# Reshaping a minibinder for a Fic family protein

The target, a Fic family protein from an Acidobacteriota bacterium: MQDVVELHRAVSAEFGGTAAHPGVVESQFGLLSAVQRPQVTTLGREAYPTFPEKVAALVFALLQARPFRGGNRRVSLASLIAFCALNNRTVDSRIFDEKTAENVLKRAAGYREMGLPPENVFRELRELLTRSIVASAAAPS

The starting binder, 70 residues in three helices and their loops: MSFFESAFEIARKIVEAVKSKKITKEEKAEVFLEAMKEVAEENGDFDEDYDFDKDPEFKKEFIKKVKELL

This is the structural model for those sequences.
């Protein structure tokens, strides 16, 4: 339920201007909102309690915000990988291979045009990342 | 460079930047913003109005929010 509400808000803000790219101010706000998304709480509980859920929230929000003039799917994927690396995680490329990643990111970016319910696409992304994100093999010193 | 390879190269750069140095969460957040910009620039559609790294008030807020993720 909470995931659907958050996705609906992000989609509504973005697709209000989807025929044209958002202006610079909207893009800045969208980017800030996206990076805040993983930390959202409701009634003192995290909306995205596990790390893979936080990554899914970040990525889905970035795809809706489209903060740059172009390359936003690549930015979202790079953000996914960078956020994992900065938190001592990696993405298992046997599960999250290029075709799988491209397909899920296309669906997440374009679910409205495809007639897909956003909550179903987010769930798909969350479940995929939960299987794909693993702790880095690096030993602690 | 393929879609996937470009993203992995950026992640490798981030790992290299932190591997042999002690950097703060603020510095990690700056690297994150720069990585987003670099990927966007590779698309060939870069617009200087969307160079968020040059807006100090935006950068301050971005760093503040991203630190909480790191």

The target site was largely helical, with hydrophobic stretches around Leu31 to Val35 and Val75 to Leu86, alongside Phe68 and the positively charged Arg69 and Arg74.

All structures and binding changes here were computed, not measured. Each variant was built on the baseline, the best design so far, and only improvements were carried forward.

## 1. Methionine 36 to phenylalanine, tyrosine 50 to isoleucine

Met36 sat among target Leu31, Leu62, Phe68 and Val75; Tyr50, in a loop, hydrogen-bonded to target Pro22's backbone. Predicted binding deteriorated. Ile50 reached only target Ser27, Phe36 traded target Leu31 for Ser79, and binder Phe52 lost contacts, suggesting a loosened loop.

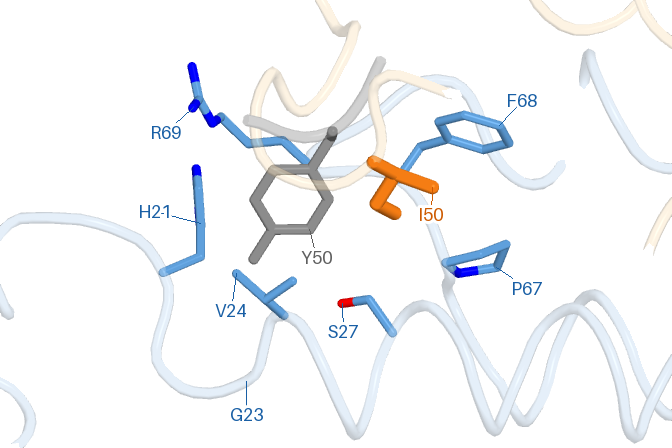
Tyrosine 50 (gray) to isoleucine (orange), with target residues including Ser27 and Arg69 in blue. Throughout, dashed lines are the polar contacts of just the one model drawn; a bond that most other predictions lack is treated as absent in the text.

## 2. Lysine 28 to tryptophan, leucine 69 to tyrosine

Lys28 touched target Leu86, while Leu69 met target Pro38, Gln39 and Phe83. Against the baseline, modelled binding was far weaker. No reliable pose emerged; either ring may have been too bulky.

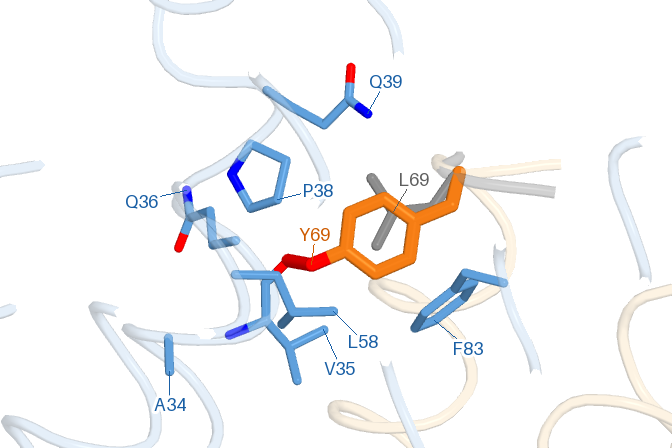
Leucine 69 to tyrosine, with target Pro38, Gln39 and Phe83.

## 3. Phenylalanine 58 to asparagine, glutamate 61 to aspartate

Both third-helix residues touched target Leu32, and Phe58 also covered target Gln28 and Leu31. With these swaps, affinity was expected to decrease. The binder's placement was uncertain, but lost hydrophobic cover was a plausible cause.

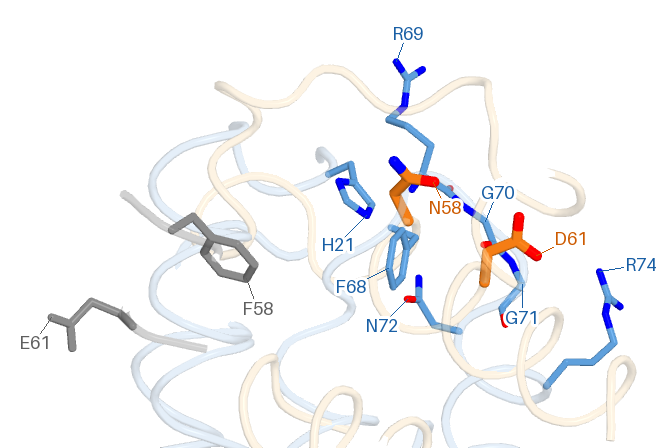
Phenylalanine 58 to asparagine and glutamate 61 to aspartate, overlaid on the baseline pose, with target Phe68 and Arg69.

## 4. Valine 39 to methionine, asparagine 43 to leucine

Val39 faced target Arg74, Val75 and Ala78; Asn43 lay against target Gly70 and Gly71. The modelled variant seemed a weaker binder. Met39 reached target Phe15, Leu43 met target Arg74, and the binder shifted, perhaps to accommodate the longer methionine.

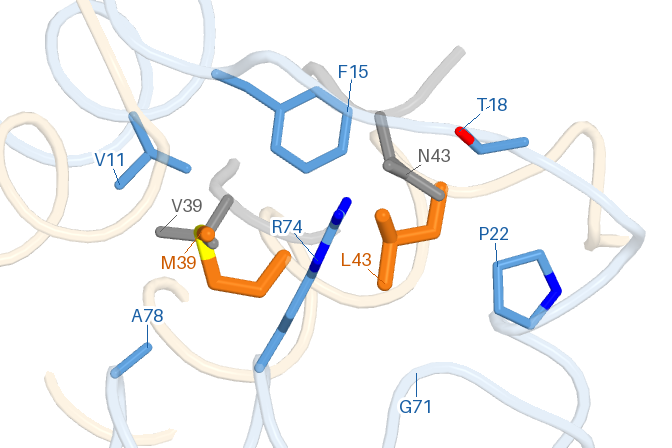
Valine 39 to methionine and asparagine 43 to leucine, with target Phe15 and Arg74.

## 5. Phenylalanine 52 to glutamine, glutamate 61 to tyrosine

Loop residue Phe52 nestled among target Ser27, Gln28, Leu31, Pro67 and Phe68; Glu61 touched target Leu32. The swaps greatly weakened predicted binding. There was no trustworthy pose, possibly because an aromatic anchor was gone.

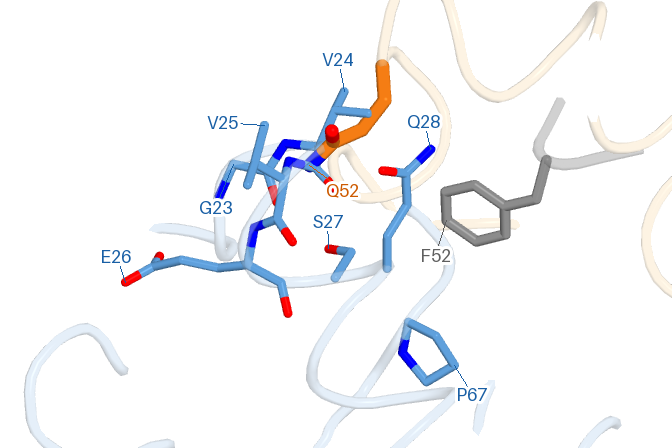
Phenylalanine 52 to glutamine, overlaid on the baseline pose, with target Ser27, Gln28 and Pro67.

## 6. Lysine 28 to threonine, phenylalanine 52 to asparagine

Lys28 rested on target Leu86, and Phe52 on the patch around target Phe68. For computed binding, this was a large step backward. The pose was unresolved. Again, a polar amide probably replaced the ring poorly, though Thr28 could share the blame.

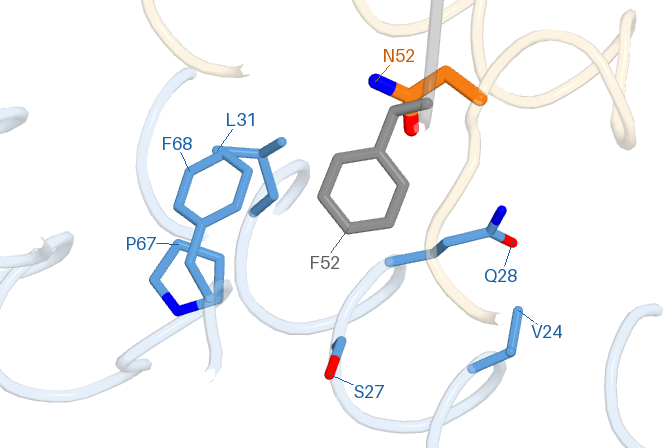
Phenylalanine 52 to asparagine, with target Leu31, Pro67 and Phe68.

## 7. Aspartate 47 to asparagine, glutamate 68 to lysine

Asp47 formed a salt bridge with target Arg69; Glu68's backbone hydrogen-bonded to target Gln39. Predicted binding declined. Lys68 still touched that glutamine, but Asn47 only grazed the arginine and the binder shifted. Losing the charge pair may have unsettled the loop.

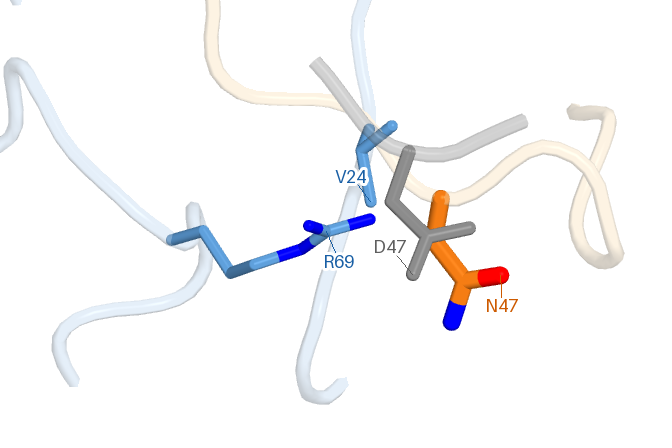
Aspartate 47 to asparagine, with the baseline overlaid on the new pose beside target Val24 and Arg69.

## 8. Phenylalanine 3 to aspartate, tyrosine 50 to leucine

Phe3, on the first helix, touched target Arg73, Arg74, Leu77 and Leu105; Tyr50 lay by target Val24, Ser27 and Arg69. Compared with the baseline, predicted binding was stronger, and both swaps were kept. Asp3 formed a salt bridge with target Arg74, while Leu50 met target Ser27, Gln28 and Phe68. An acid plausibly suited the arginine-rich edge, although neither swap was tested alone.

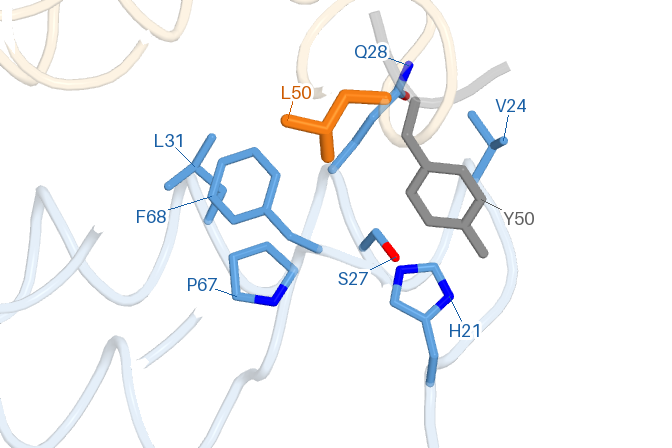
Tyrosine 50 to leucine, with target Ser27, Gln28 and Phe68.

## 9. Lysine 28 to leucine, aspartate 51 to tyrosine

Lys28 contacted target Leu86, and Asp51 target Val24. Affinity was expected to fall sharply. Without a dependable pose, contacts could not explain why.

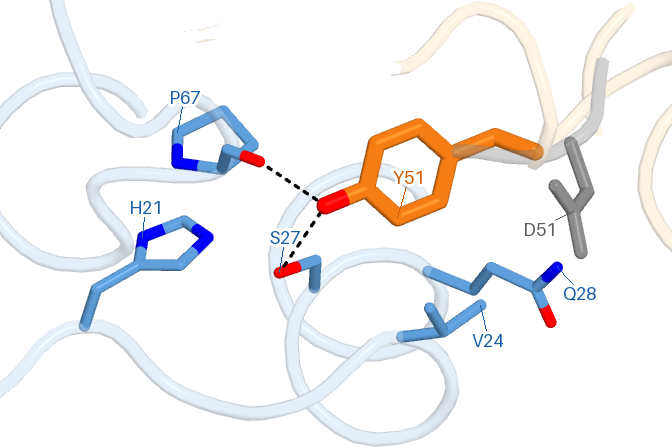
Aspartate 51 to tyrosine, with target Val24 and Ser27.

## 10. Alanine 40 to methionine, lysine 65 to alanine

Ala40 brushed target Arg74; Lys65 touched target Leu32 and Val35 and hydrogen-bonded to Gln36. The modelled variant seemed to bind about as well. Met40 gained target Phe68 while Ala65 retained only target Gln36, so gains and losses may have cancelled. Neither swap was kept.

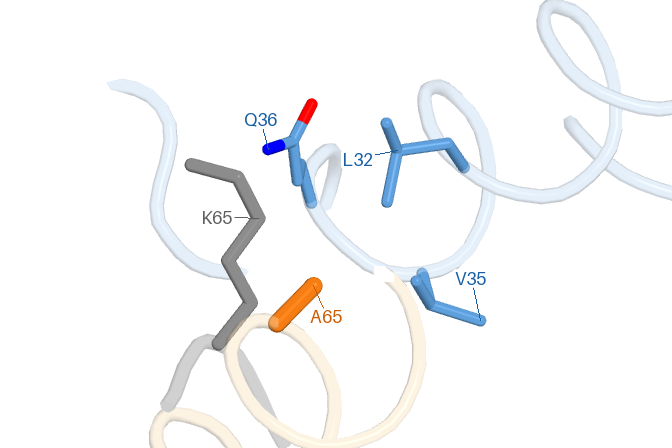
Lysine 65 to alanine, with target Leu32, Val35 and Gln36.

## 11. Glutamate 41 to glutamine, leucine 50 to threonine

Glu41 scarcely reached target Arg74, whereas Leu50 pressed against target Ser27, Gln28 and Phe68. The swaps weakened computed binding. Neither new residue held a consistent contact; threonine was probably too short to span the gap.

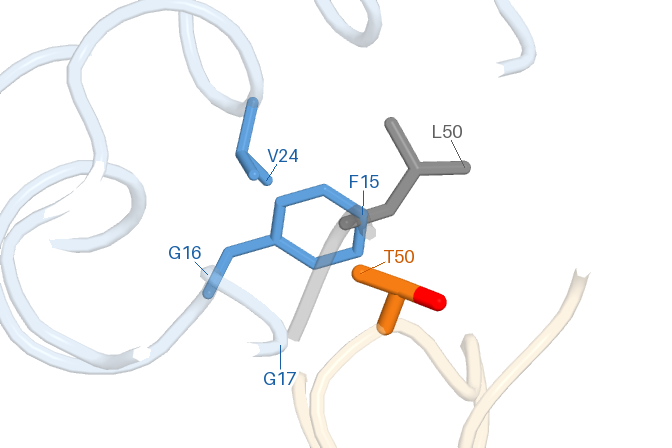
Leucine 50 to threonine, with the baseline overlaid on the new pose beside target Phe15 and Val24.

## 12. Valine 39 to alanine, leucine 50 to tyrosine

Val39 met target Arg74, Val75 and Ala78; Leu50 sat by target Gln28 and Phe68. In predicted binding, this was an improvement, and it became the baseline. Ala39's backbone hydrogen-bonded to target Arg74, and the restored Tyr50 spread across target Gly23, Val24, Ser27, Phe68 and Arg69. The smaller alanine may have let the second helix settle closer.

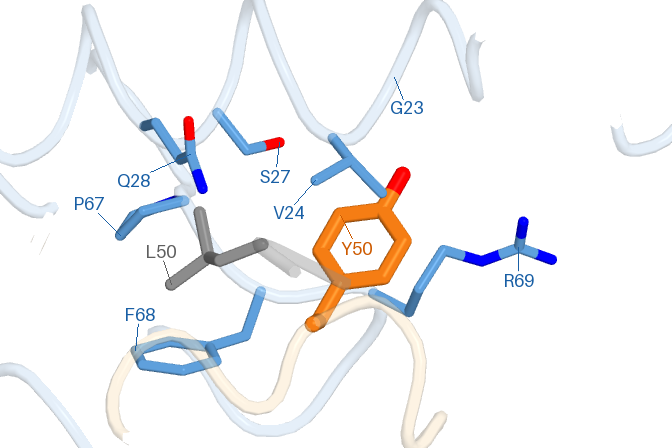
Leucine 50 to tyrosine, with target Val24, Phe68 and Arg69.

## 13. Methionine 36 to leucine, alanine 39 to threonine

Met36 reached target Leu31, Leu62, Phe68 and Val75; Ala39 adjoined target Arg74. Modelled binding deteriorated severely. Leu36 lost target Leu31, Leu62 and Phe68, and Thr39 lacked the backbone hydrogen bond. Branched side chains probably fitted this face less well.

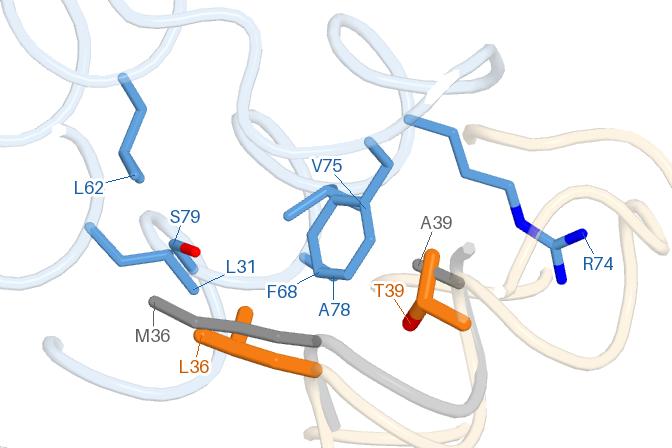
Methionine 36 to leucine and alanine 39 to threonine, with target Leu62, Arg74 and Val75.

## 14. Isoleucine 10 to leucine, valine 66 to proline

Ile10 had no lasting target contact, while Val66 touched target Val35. Against the baseline, predicted binding was far weaker. The binder could not be placed reliably. Proline, lacking a backbone amide hydrogen, likely disrupted the third helix.

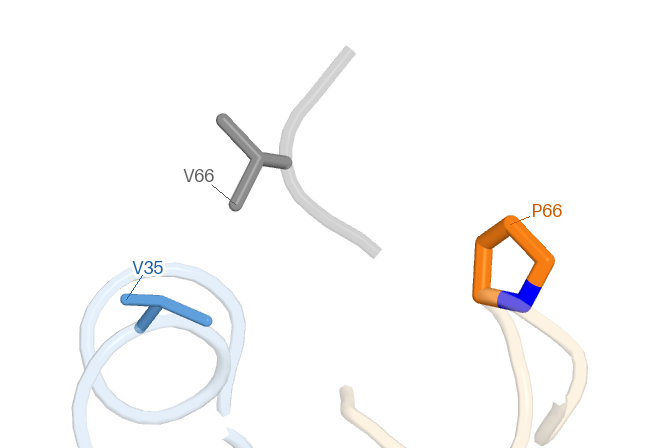
Valine 66 to proline, overlaid on the baseline pose, with target Val35.

## 15. Lysine 28 to glutamate, phenylalanine 58 to isoleucine

Lys28 hydrogen-bonded to target Leu86's backbone; Phe58 covered target Gln28, Leu31 and Leu32. Affinity was expected to drop steeply. Glu28 lost the hydrogen bond and Ile58 lost both leucines; either loss could have mattered.

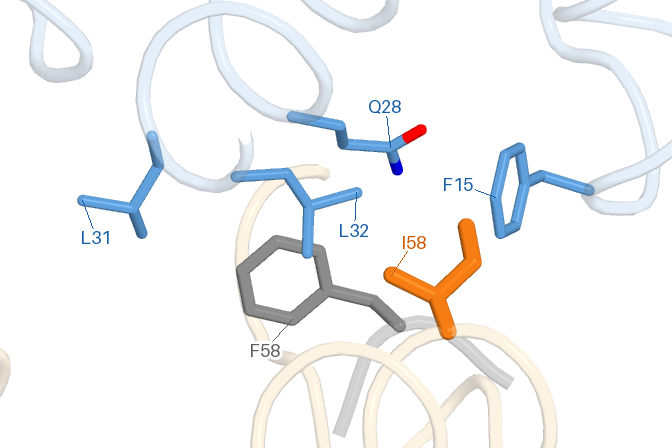
Phenylalanine 58 to isoleucine, with target Gln28, Leu31 and Leu32.

## 16. Alanine 7 to aspartate, aspartate 47 to glutamate

Ala7 lay against target Leu77 and Ala78, and Asp47 against target Arg69. The modelled variant appeared a much weaker binder. Asp7 and Glu47 formed salt bridges with target Arg74 and Arg69 respectively, but the pose moved. Burying a charge against hydrophobic residues probably cost more than the bridges repaid.

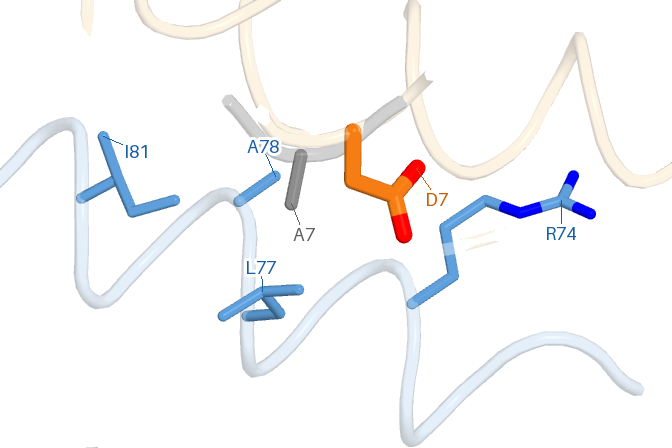
Alanine 7 to aspartate, with target Arg74, Leu77 and Ala78.

## 17. Phenylalanine 4 to arginine, asparagine 43 to glutamate

Phe4 rested on target Phe96, Asp97, Glu98 and Ala101; Asn43 skimmed target Arg74. The swaps weakened predicted binding. Glu43 made no stable contact. Arg4 gained hydrogen bonds to the target backbone and a salt bridge with target Glu98, perhaps poor compensation for aromatic packing.

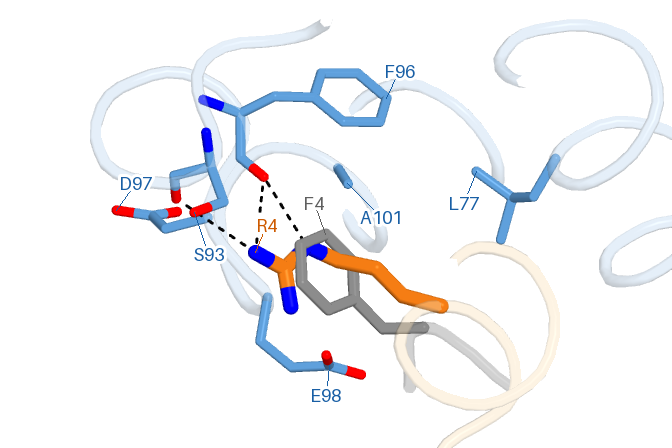
Phenylalanine 4 to arginine, with target Phe96 and Glu98.

## 18. Asparagine 43 to aspartate, valine 66 to methionine

Asn43 lightly touched target Arg74, and Val66 met target Val35. For computed binding, this was neither gain nor loss. Asp43 formed a salt bridge with that arginine and Met66 added target Phe83, without evident benefit. The baseline stayed.

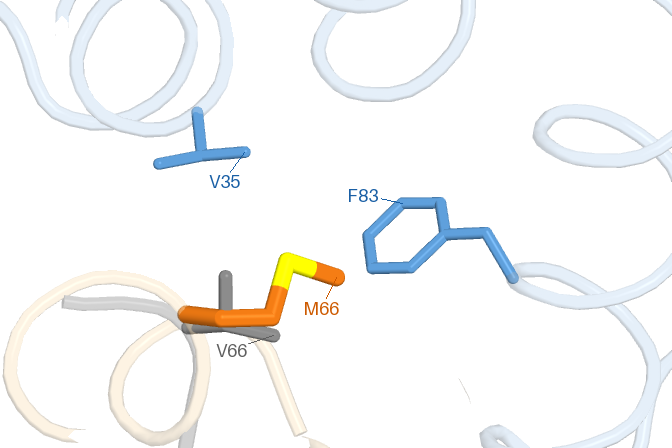
Valine 66 to methionine, with target Val35 and Phe83.

## What the target wants

The best design was variant 12: MSDFESAFEIARKIVEAVKSKKITKEEKAEVFLEAMKEAAEENGDFDEDYDFDKDPEFKKEFIKKVKELL

It was predicted to bind far better than the start. With Tyr50 restored, the gain belonged jointly to phenylalanine 3 to aspartate and valine 39 to alanine, both beside target Arg74.

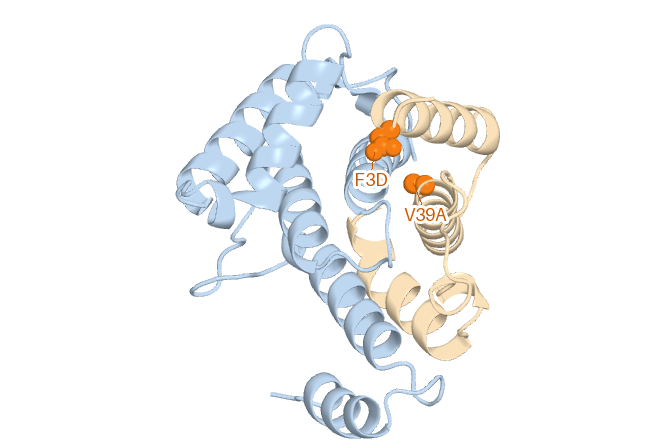
The final complex, target pale blue and binder pale orange, with the changed side chains as orange spheres.

The predictions favored an acid at binder position 3 and a small side chain at 39, around a mostly hydrophobic interface. They favored keeping flexible Met36 near target Leu62, aromatic Phe52 and Phe58 over target Leu31, Phe4 by target Phe96, and tyrosine or leucine at 50. Lys28 also looked worth preserving, though paired swaps made every single-position reading tentative.

They disfavored variants with polar replacements for those aromatic residues, charge at position 7, bulk at 39 or proline in the third helix. Extra salt bridges alone did not ensure stronger predicted binding.